Engineer: The target is a nucleic acid-binding protein from Armatimonadota, possibly just one domain of it.

Target sequence: MPTVIILDTGVLSNCVVPLNRGRSTNLSLAEACREWLADCEQNGATILVCAVAYYEALCEIERRQAVAQRTRLVTYCFQAGRFIPLNTSHLEAPAFLWAQARNVGLTTANDAALDGDVLLCAQVQSLGFTSTDYVVATTNTKHLSRFVNADEWQNISPTL

Starting minibinder: GRSAALAPLLPPLRRAIRYARDPRRFRRAFRRARREGEVTLDETGLAYAAYRLLSRALDRGDEERVEELLSNPEARRYLVQFARVILREERENG

Predicted structure:
Amino acid sequence: MPTVIILDTGVLSNCVVPLNRGRSTNLSLAEACREWLADCEQNGATILVCAVAYYEALCEIERRQAVAQRTRLVTYCFQAGRFIPLNTSHLEAPAFLWAQARNVGLTTANDAALDGDVLLCAQVQSLGFTSTDYVVATTNTKHLSRFVNADEWQNISPTL
Amino acid sequence: GRSAALAPLLPPLRRAIRYARDPRRFRRAFRRARREGEVTLDETGLAYAAYRLLSRALDRGDEERVEELLSNPEARRYLVQFARVILREERENG
Repeated sequence: MPTVIILDTGVLSNCVVPLNRGRSTNLSLAEACREWLADCEQNGATILVCAVAYYEALCEIERRQAVAQRTRLVTYCFQAGRFIPLNTSHLEAPAFLWAQARNVGLTTANDAALDGDVLLCAQVQSLGFTSTDYVVATTNTKHLSRFVNADEWQNISPTL
Repeated sequence: GRSAALAPLLPPLRRAIRYARDPRRFRRAFRRARREGEVTLDETGLAYAAYRLLSRALDRGDEERVEELLSNPEARRYLVQFARVILREERENG
């Protein structure tokens, strides 16, 4: 397992949904994902959240007016130092990659899904990790693995 | 307290938990089970969570939590699936 785990929007969303209150008669995938992340951190992994994933998660939270989830998102991303802001000097490379993907992307998902995936990948690439230092944890690898080292979180061992 | 019917589940679960202390064993066993069509990706995540919850409860000696998990039909289903997949891997790969 790489020492850096970068969350896509889907995995980040699992971190902020409410837990079953006071008892759990059913396990949920969000709870399972949180258990996995907790084990990753306990075993020394660094969890990072790129600005694009935070933005996309926040968009859906604001659309649903989910005040408790908004508080959890902010706490998760900022109180633990996981958030990586966009650097203005790095915006040119992501914009160029985004444009290139669009110019050849007639075989990909709809434009909105491509836009988010490409922006996330461009931010990840701007961090300068080698392919053995990190993994992008996702709920679906579809377009991400074309650009970055990505896998579904259930496939990522939570130890070195 | 009438958990006597559930007590026979603990020895195989403890053995499976012991083997899965190396998380690479869990990953390898469940990847194989997925390739063979025995479990789904969702079931892998849920079996992982159920096993970790039970393992932590056992480590703390929290008998009420162990009984709660084993008495829950869904948690029990995933724990049984966890044990079956892990113990097969142990038998075949040492």

Analyst: All structures and binding effects here are computed estimates, and none has been tested experimentally.

Engineer: The first variant is L46F, in the binder's third helix, where Leu46 rests against the target's Leu27, Ser28 and Leu29. What happens?

Analyst: The modelled interaction gets weaker, and the binder has no reliable placement. Phenylalanine is also hydrophobic, but its larger, flat ring may fit this spot less well. Leu46 stays.

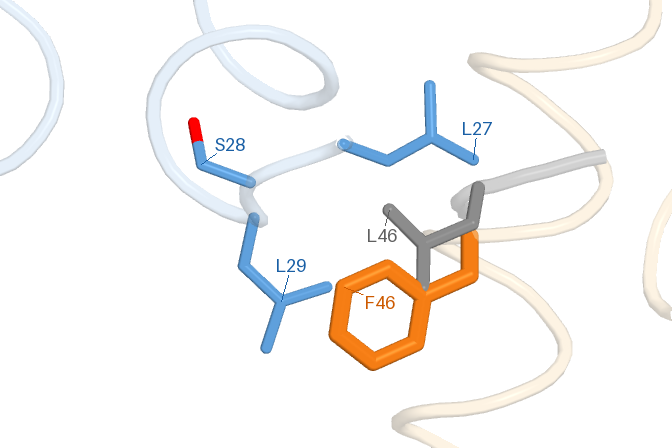
L46F beside target Leu27, Ser28 and Leu29, with the old side chain gray, the new one orange and target residues blue. Dashes in these pictures mark polar contacts in a single prediction; the discussion ignores those that don't recur across predictions.

Engineer: What about R27K/D42Q? The binder's Arg27, in helix 2, hydrogen-bonds to the backbone of target Asn155, and its Asp42, in helix 3, lies against target Leu29.

Analyst: This pair weakens the modelled interaction and leaves the binding position uncertain. Lysine has less reach than arginine, and glutamine removes a negative charge, but this variant can't separate their effects. Neither is kept.

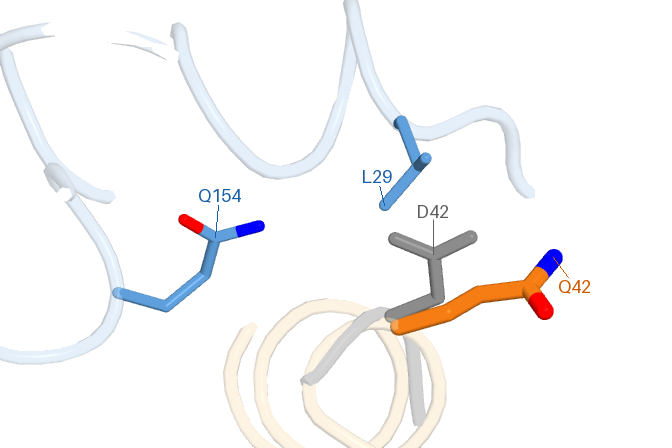
D42Q near target Leu29 and Gln154, with the variant overlaid on the earlier design's pose.

Engineer: In helix 2, the binder's Arg34 hydrogen-bonds to target Asn155. How does R34K fare?

Analyst: The modelled interaction is weaker, with no trustworthy arrangement of the complex. The positive charge is preserved, so arginine's length or its broad hydrogen-bonding tip may be what counts. Arg34 remains.

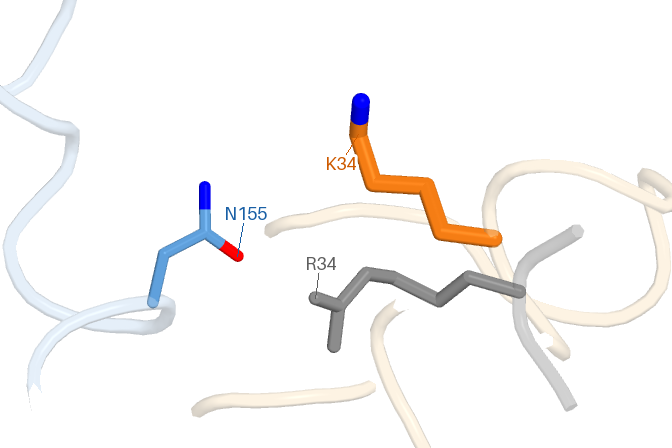
R34K shown with target Asn155.

Engineer: And D42Q alone, at the binder's contact with target Leu29?

Analyst: It also makes the modelled interaction weaker, without a dependable pose. This substitution is therefore unfavorable even with the binder's Arg27 intact, though the contact with Leu29 doesn't explain why. We keep aspartate.

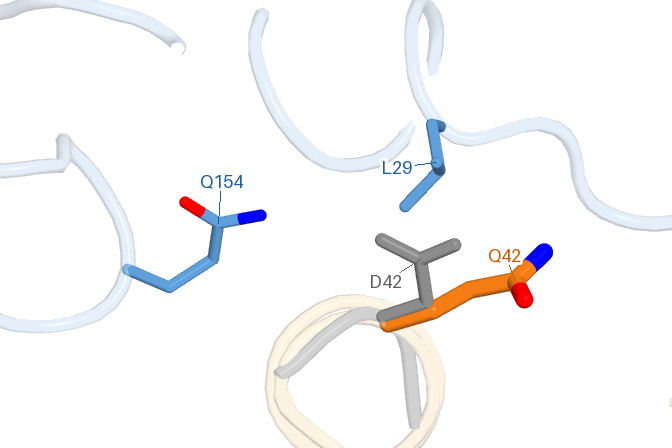
D42Q alone, superimposed on the earlier design's pose, near target Leu29 and Gln154.

Engineer: Next is R65Y, in helix 4. The binder's Arg65 has no consistent contact with the target.

Analyst: The modelled interaction gets stronger, making this the best design so far. Tyr65 lies against target Arg23 and hydrogen-bonds to the backbone of target Ser24. Salt bridges also appear from binder Asp62 to target Arg23 and from binder Arg31 to target Asp151. A neutral ring probably suits this arginine-bearing loop better than another positive charge.

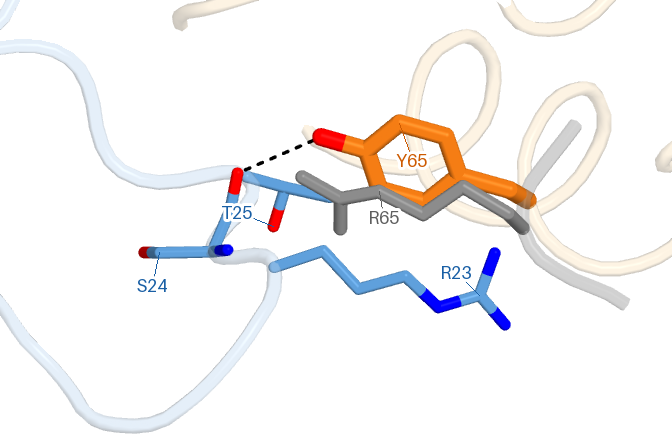
R65Y beside target Arg23, Ser24 and Thr25.

Engineer: With Tyr65 in place, what does P23L/E74R do? The binder's Pro23, in helix 2, sits against target Pro158 and Thr159, while its Glu74, in helix 5, only grazes target Leu27.

Analyst: The modelled interaction becomes far weaker, and the binder's placement is unresolved. Replacing proline could disturb the local backbone and its fit against the target's tail, while the other substitution reverses a charge. Either could be responsible, and both are dropped.

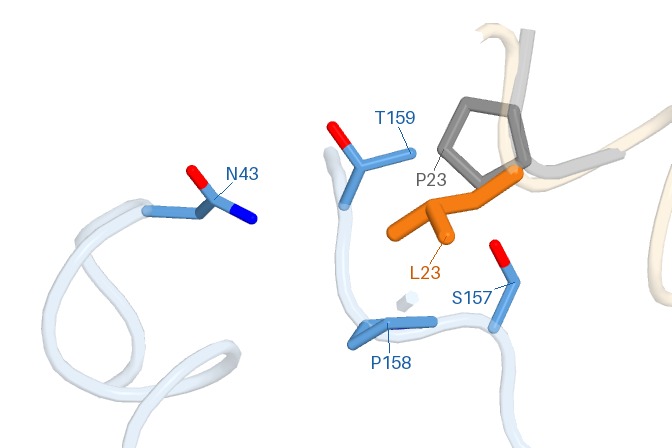
P23L near target Asn43, Ser157, Pro158 and Thr159, with the variant laid over the earlier design's pose.

Engineer: The binder's Arg52, in helix 3, forms a salt bridge with target Asp39. What comes of R52K?

Analyst: The modelled interaction is about the same. Lys52 keeps that bridge, although the one between binder Arg31 and target Asp151 disappears. A positive charge seems sufficient here, unlike at binder position 34. With nothing gained, Arg52 stays.

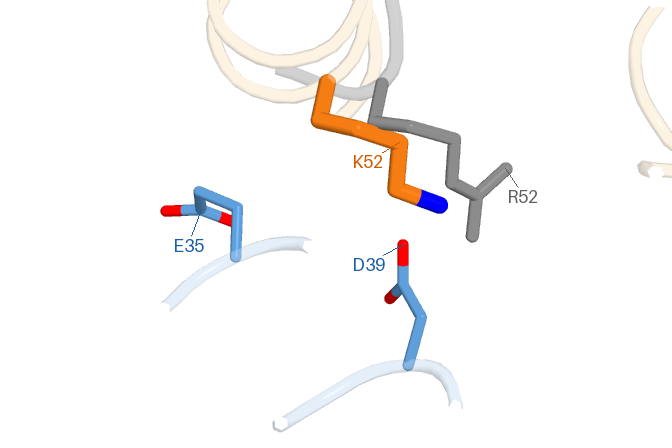
R52K with target Glu35 and Asp39.

Engineer: Now R27F. The binder's Arg27 touches target Asn155 and hydrogen-bonds to its backbone.

Analyst: This strengthens the modelled interaction, and Phe27 joins the best design so far. The hydrogen bond is gone, but the ring settles against the target's Trp36, Gln154, Ile156, Ser157 and Pro158. Covering that partly hydrophobic patch is likely worth more than the polar contact it replaces.

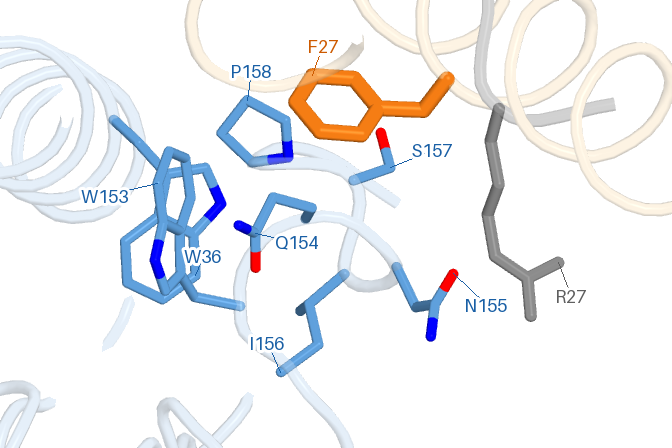
R27F among target Trp36 and the stretch from Trp153 to Pro158.

Engineer: How about L41K/A75M? The binder's Leu41, in helix 3, rests on target Glu152 and Gln154. Its Ala75, in helix 5, just brushes target Thr25 and Leu27.

Analyst: Again the modelled interaction gets stronger, and both substitutions carry forward. Lys41 forms a salt bridge with target Glu152, hydrogen-bonds to the backbone of target Thr139 and still touches Gln154. Met75 reaches far enough to pack against Thr25 and Leu27. Binder Arg34 also gains a bridge to Glu152. Charge pairing and fuller packing are both plausible, so neither substitution can take the credit alone.

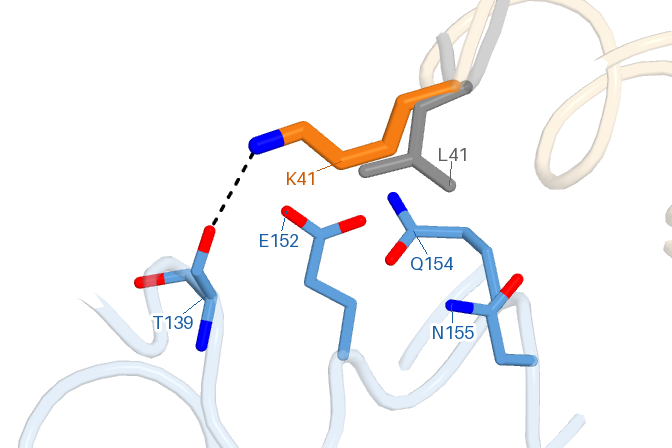
L41K with target Thr139, Glu152, Gln154 and Asn155.

Engineer: Then comes R34Y/Y78H. The binder's Arg34 now engages target Glu152 and Asn155, and its Tyr78, in helix 5, leans on target Leu27.

Analyst: Together they leave the modelled interaction much weaker. Tyr34 makes only glancing contact with Glu152, losing both the salt bridge and the hydrogen bond, and His78 has no lasting target contact. Both losses may contribute, in unknown proportions. The pair is discarded.

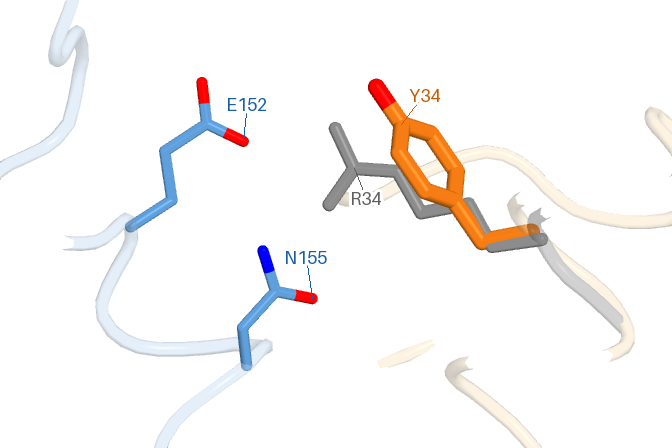
R34Y beside target Glu152 and Asn155.

Engineer: What does F27A do? In the best design so far, the binder's Phe27 lies along the target from Gln154 to Pro158.

Analyst: There is a large weakening of the modelled interaction. Ala27 hardly reaches target Asn155 and Ser157. This suggests that phenylalanine helps through the surface it covers, beyond simply removing arginine's charge. Phe27 is retained.

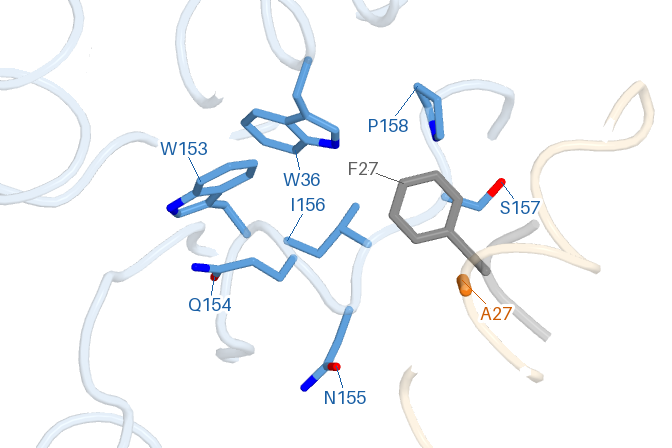
F27A with target Trp36 and the segment from Trp153 to Pro158.

Engineer: The binder's Gly45, in helix 3, is in faint contact with target Ala32, Trp153 and Gln154. What about G45I?

Analyst: The modelled interaction gets far weaker, so glycine stays. Ile45 does pack against those residues and target Trp36. However, binder Phe27 loses target Gln154 and Ile156, and binder Arg31 loses its hydrogen bond to the backbone of target Asn155. The added bulk probably shifts the binder away from a better fit.

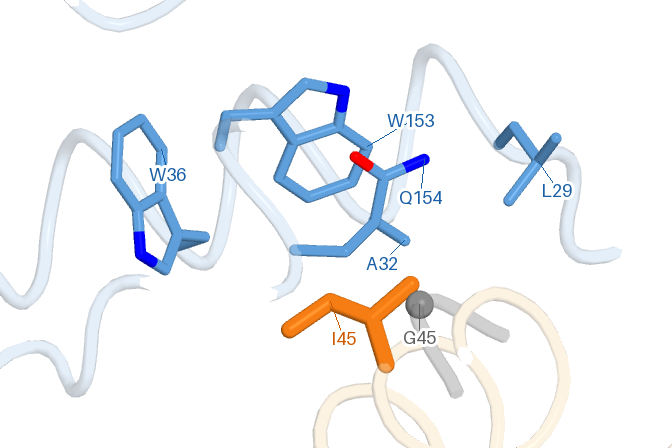
G45I among target Leu29, Ala32, Trp36, Trp153 and Gln154.

Engineer: Next is L46F/N72F. The binder's Leu46 still covers target Leu27, Ser28 and Leu29, and its Asn72, in a loop, touches and hydrogen-bonds to target Thr25.

Analyst: The result is a weaker modelled interaction, and neither substitution is adopted. Phe46 keeps leucine's partners, while Phe72 touches Thr25 without the hydrogen bond. Binder Ala49 loses target Leu27, though some packing appears elsewhere. L46F was unfavorable alone in the starting design, so we can't assume that the lost hydrogen bond is the cause.

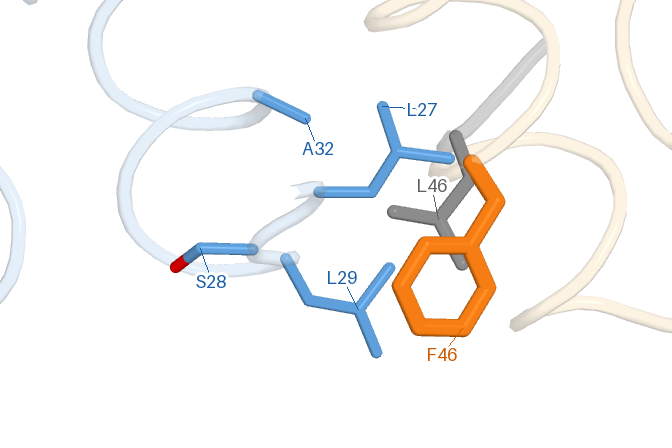
L46F with target Leu27, Ser28, Leu29 and Ala32.

Engineer: And E64K, in helix 4? The binder's Glu64 only skims target Arg23.

Analyst: The modelled interaction is essentially unchanged. Lys64 is just as loosely associated with Arg23, which may be why reversing the charge matters so little here. Glu64 remains.

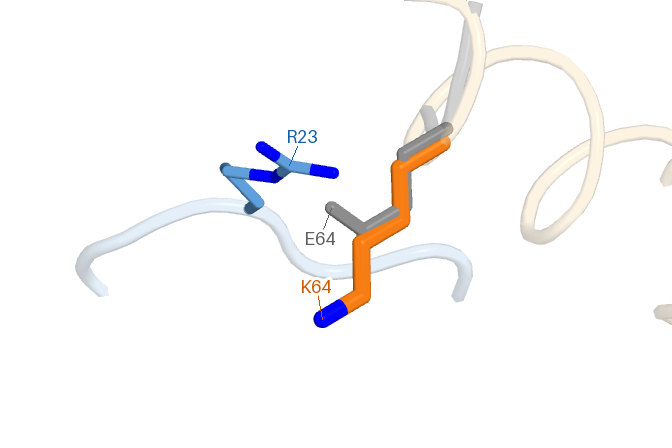
E64K near target Arg23.

Engineer: The binder's Ala49, in helix 3, sits against target Leu27 and Ala32. How does A49L turn out?

Analyst: It gives a stronger modelled interaction and becomes the best design so far. Leu49 keeps those partners and extends to target Glu31 and Glu35, apparently filling room that alanine left open. Binder Phe27 regains target Trp36, and the backbone of binder Arg24 hydrogen-bonds to target Ser157. The gain comes despite binder Leu69 and Asn72 losing touch with target Thr25.

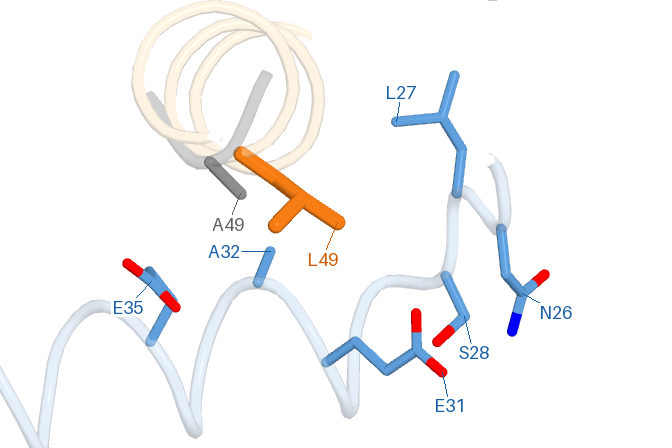
A49L with target Asn26, Leu27, Ser28, Glu31, Ala32 and Glu35.

Engineer: What about Y65F? The binder's Tyr65 lies against target Arg23 and Ser24, with a hydrogen bond to the Ser24 backbone.

Analyst: The modelled interaction holds roughly level. Phe65 lacks that hydrogen bond but packs against target Arg23, Ser24 and Thr25. The ring, more than the hydroxyl, seems to be the useful part. Tyr65 stays, since the swap brings no clear advantage.

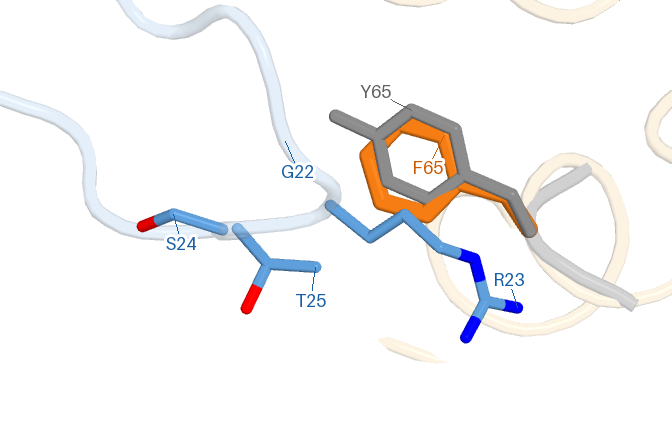
Y65F beside target Gly22, Arg23, Ser24 and Thr25.

Engineer: And G45V? The binder's Gly45 still lightly touches target Ala32, Trp153 and Gln154.

Analyst: Valine makes the modelled interaction weaker, so it isn't kept. It packs against those same residues, but binder Pro23 loses target Pro158, binder Phe27 loses target Trp36, and binder Arg24 loses its hydrogen bond to target Ser157. As with isoleucine, a branched side chain here seems to unsettle helix 2, despite new contacts elsewhere.

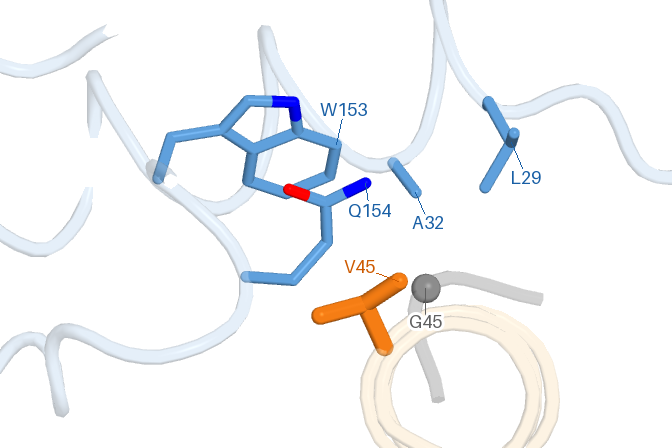
G45V with target Leu29, Ala32, Trp153 and Gln154.

Engineer: Which design comes out best overall?

Analyst: The one combining R27F/L41K/A49L/R65Y/A75M. Its modelled interaction is far stronger than the starting design's, and its interface is predicted with confidence.

Final sequence: GRSAALAPLLPPLRRAIRYARDPRRFFRAFRRARREGEVTKDETGLAYLAYRLLSRALDRGDEEYVEELLSNPEMRRYLVQFARVILREERENG

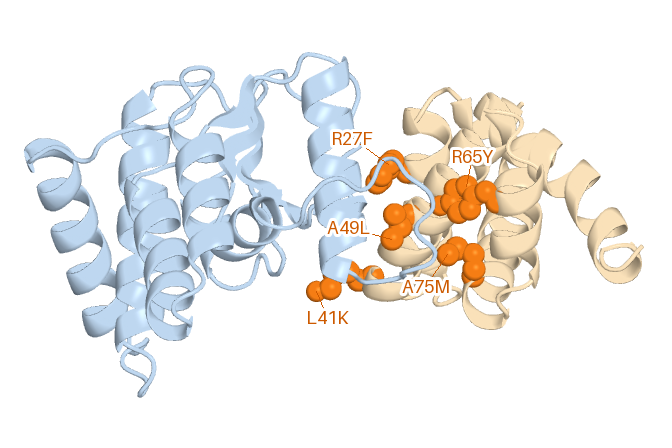
The final complex, with the target pale blue, the binder pale orange and side chains that differ from the start as orange spheres.

Engineer: So what does this target want from a binder?

Analyst: The predictions favor aromatic rings at two binder positions: phenylalanine at 27, against target Trp36 and the Gln154 to Pro158 stretch, and tyrosine or phenylalanine at 65, against target Arg23 and Ser24. They favor leucine at binder positions 46 and 49, over the surface around target Leu27 and Ala32. Binder Met75 and Tyr78 also cover that Leu27, though neither was changed on its own.

The target's acidic residues are met by positive side chains. The binder's Arg34 and Lys41 pair with target Glu152, with arginine preferred over lysine at 34 and the support for Lys41 shared with Met75. Either arginine or lysine serves at binder position 52, opposite target Asp39.

The predictions also favor keeping the binder's Asp42 and Gly45 and, less certainly, Pro23. They argue against shrinking binder position 27 to alanine, enlarging 46 to phenylalanine, or putting a branched side chain at 45, where extra local packing comes with a weaker modelled interaction overall.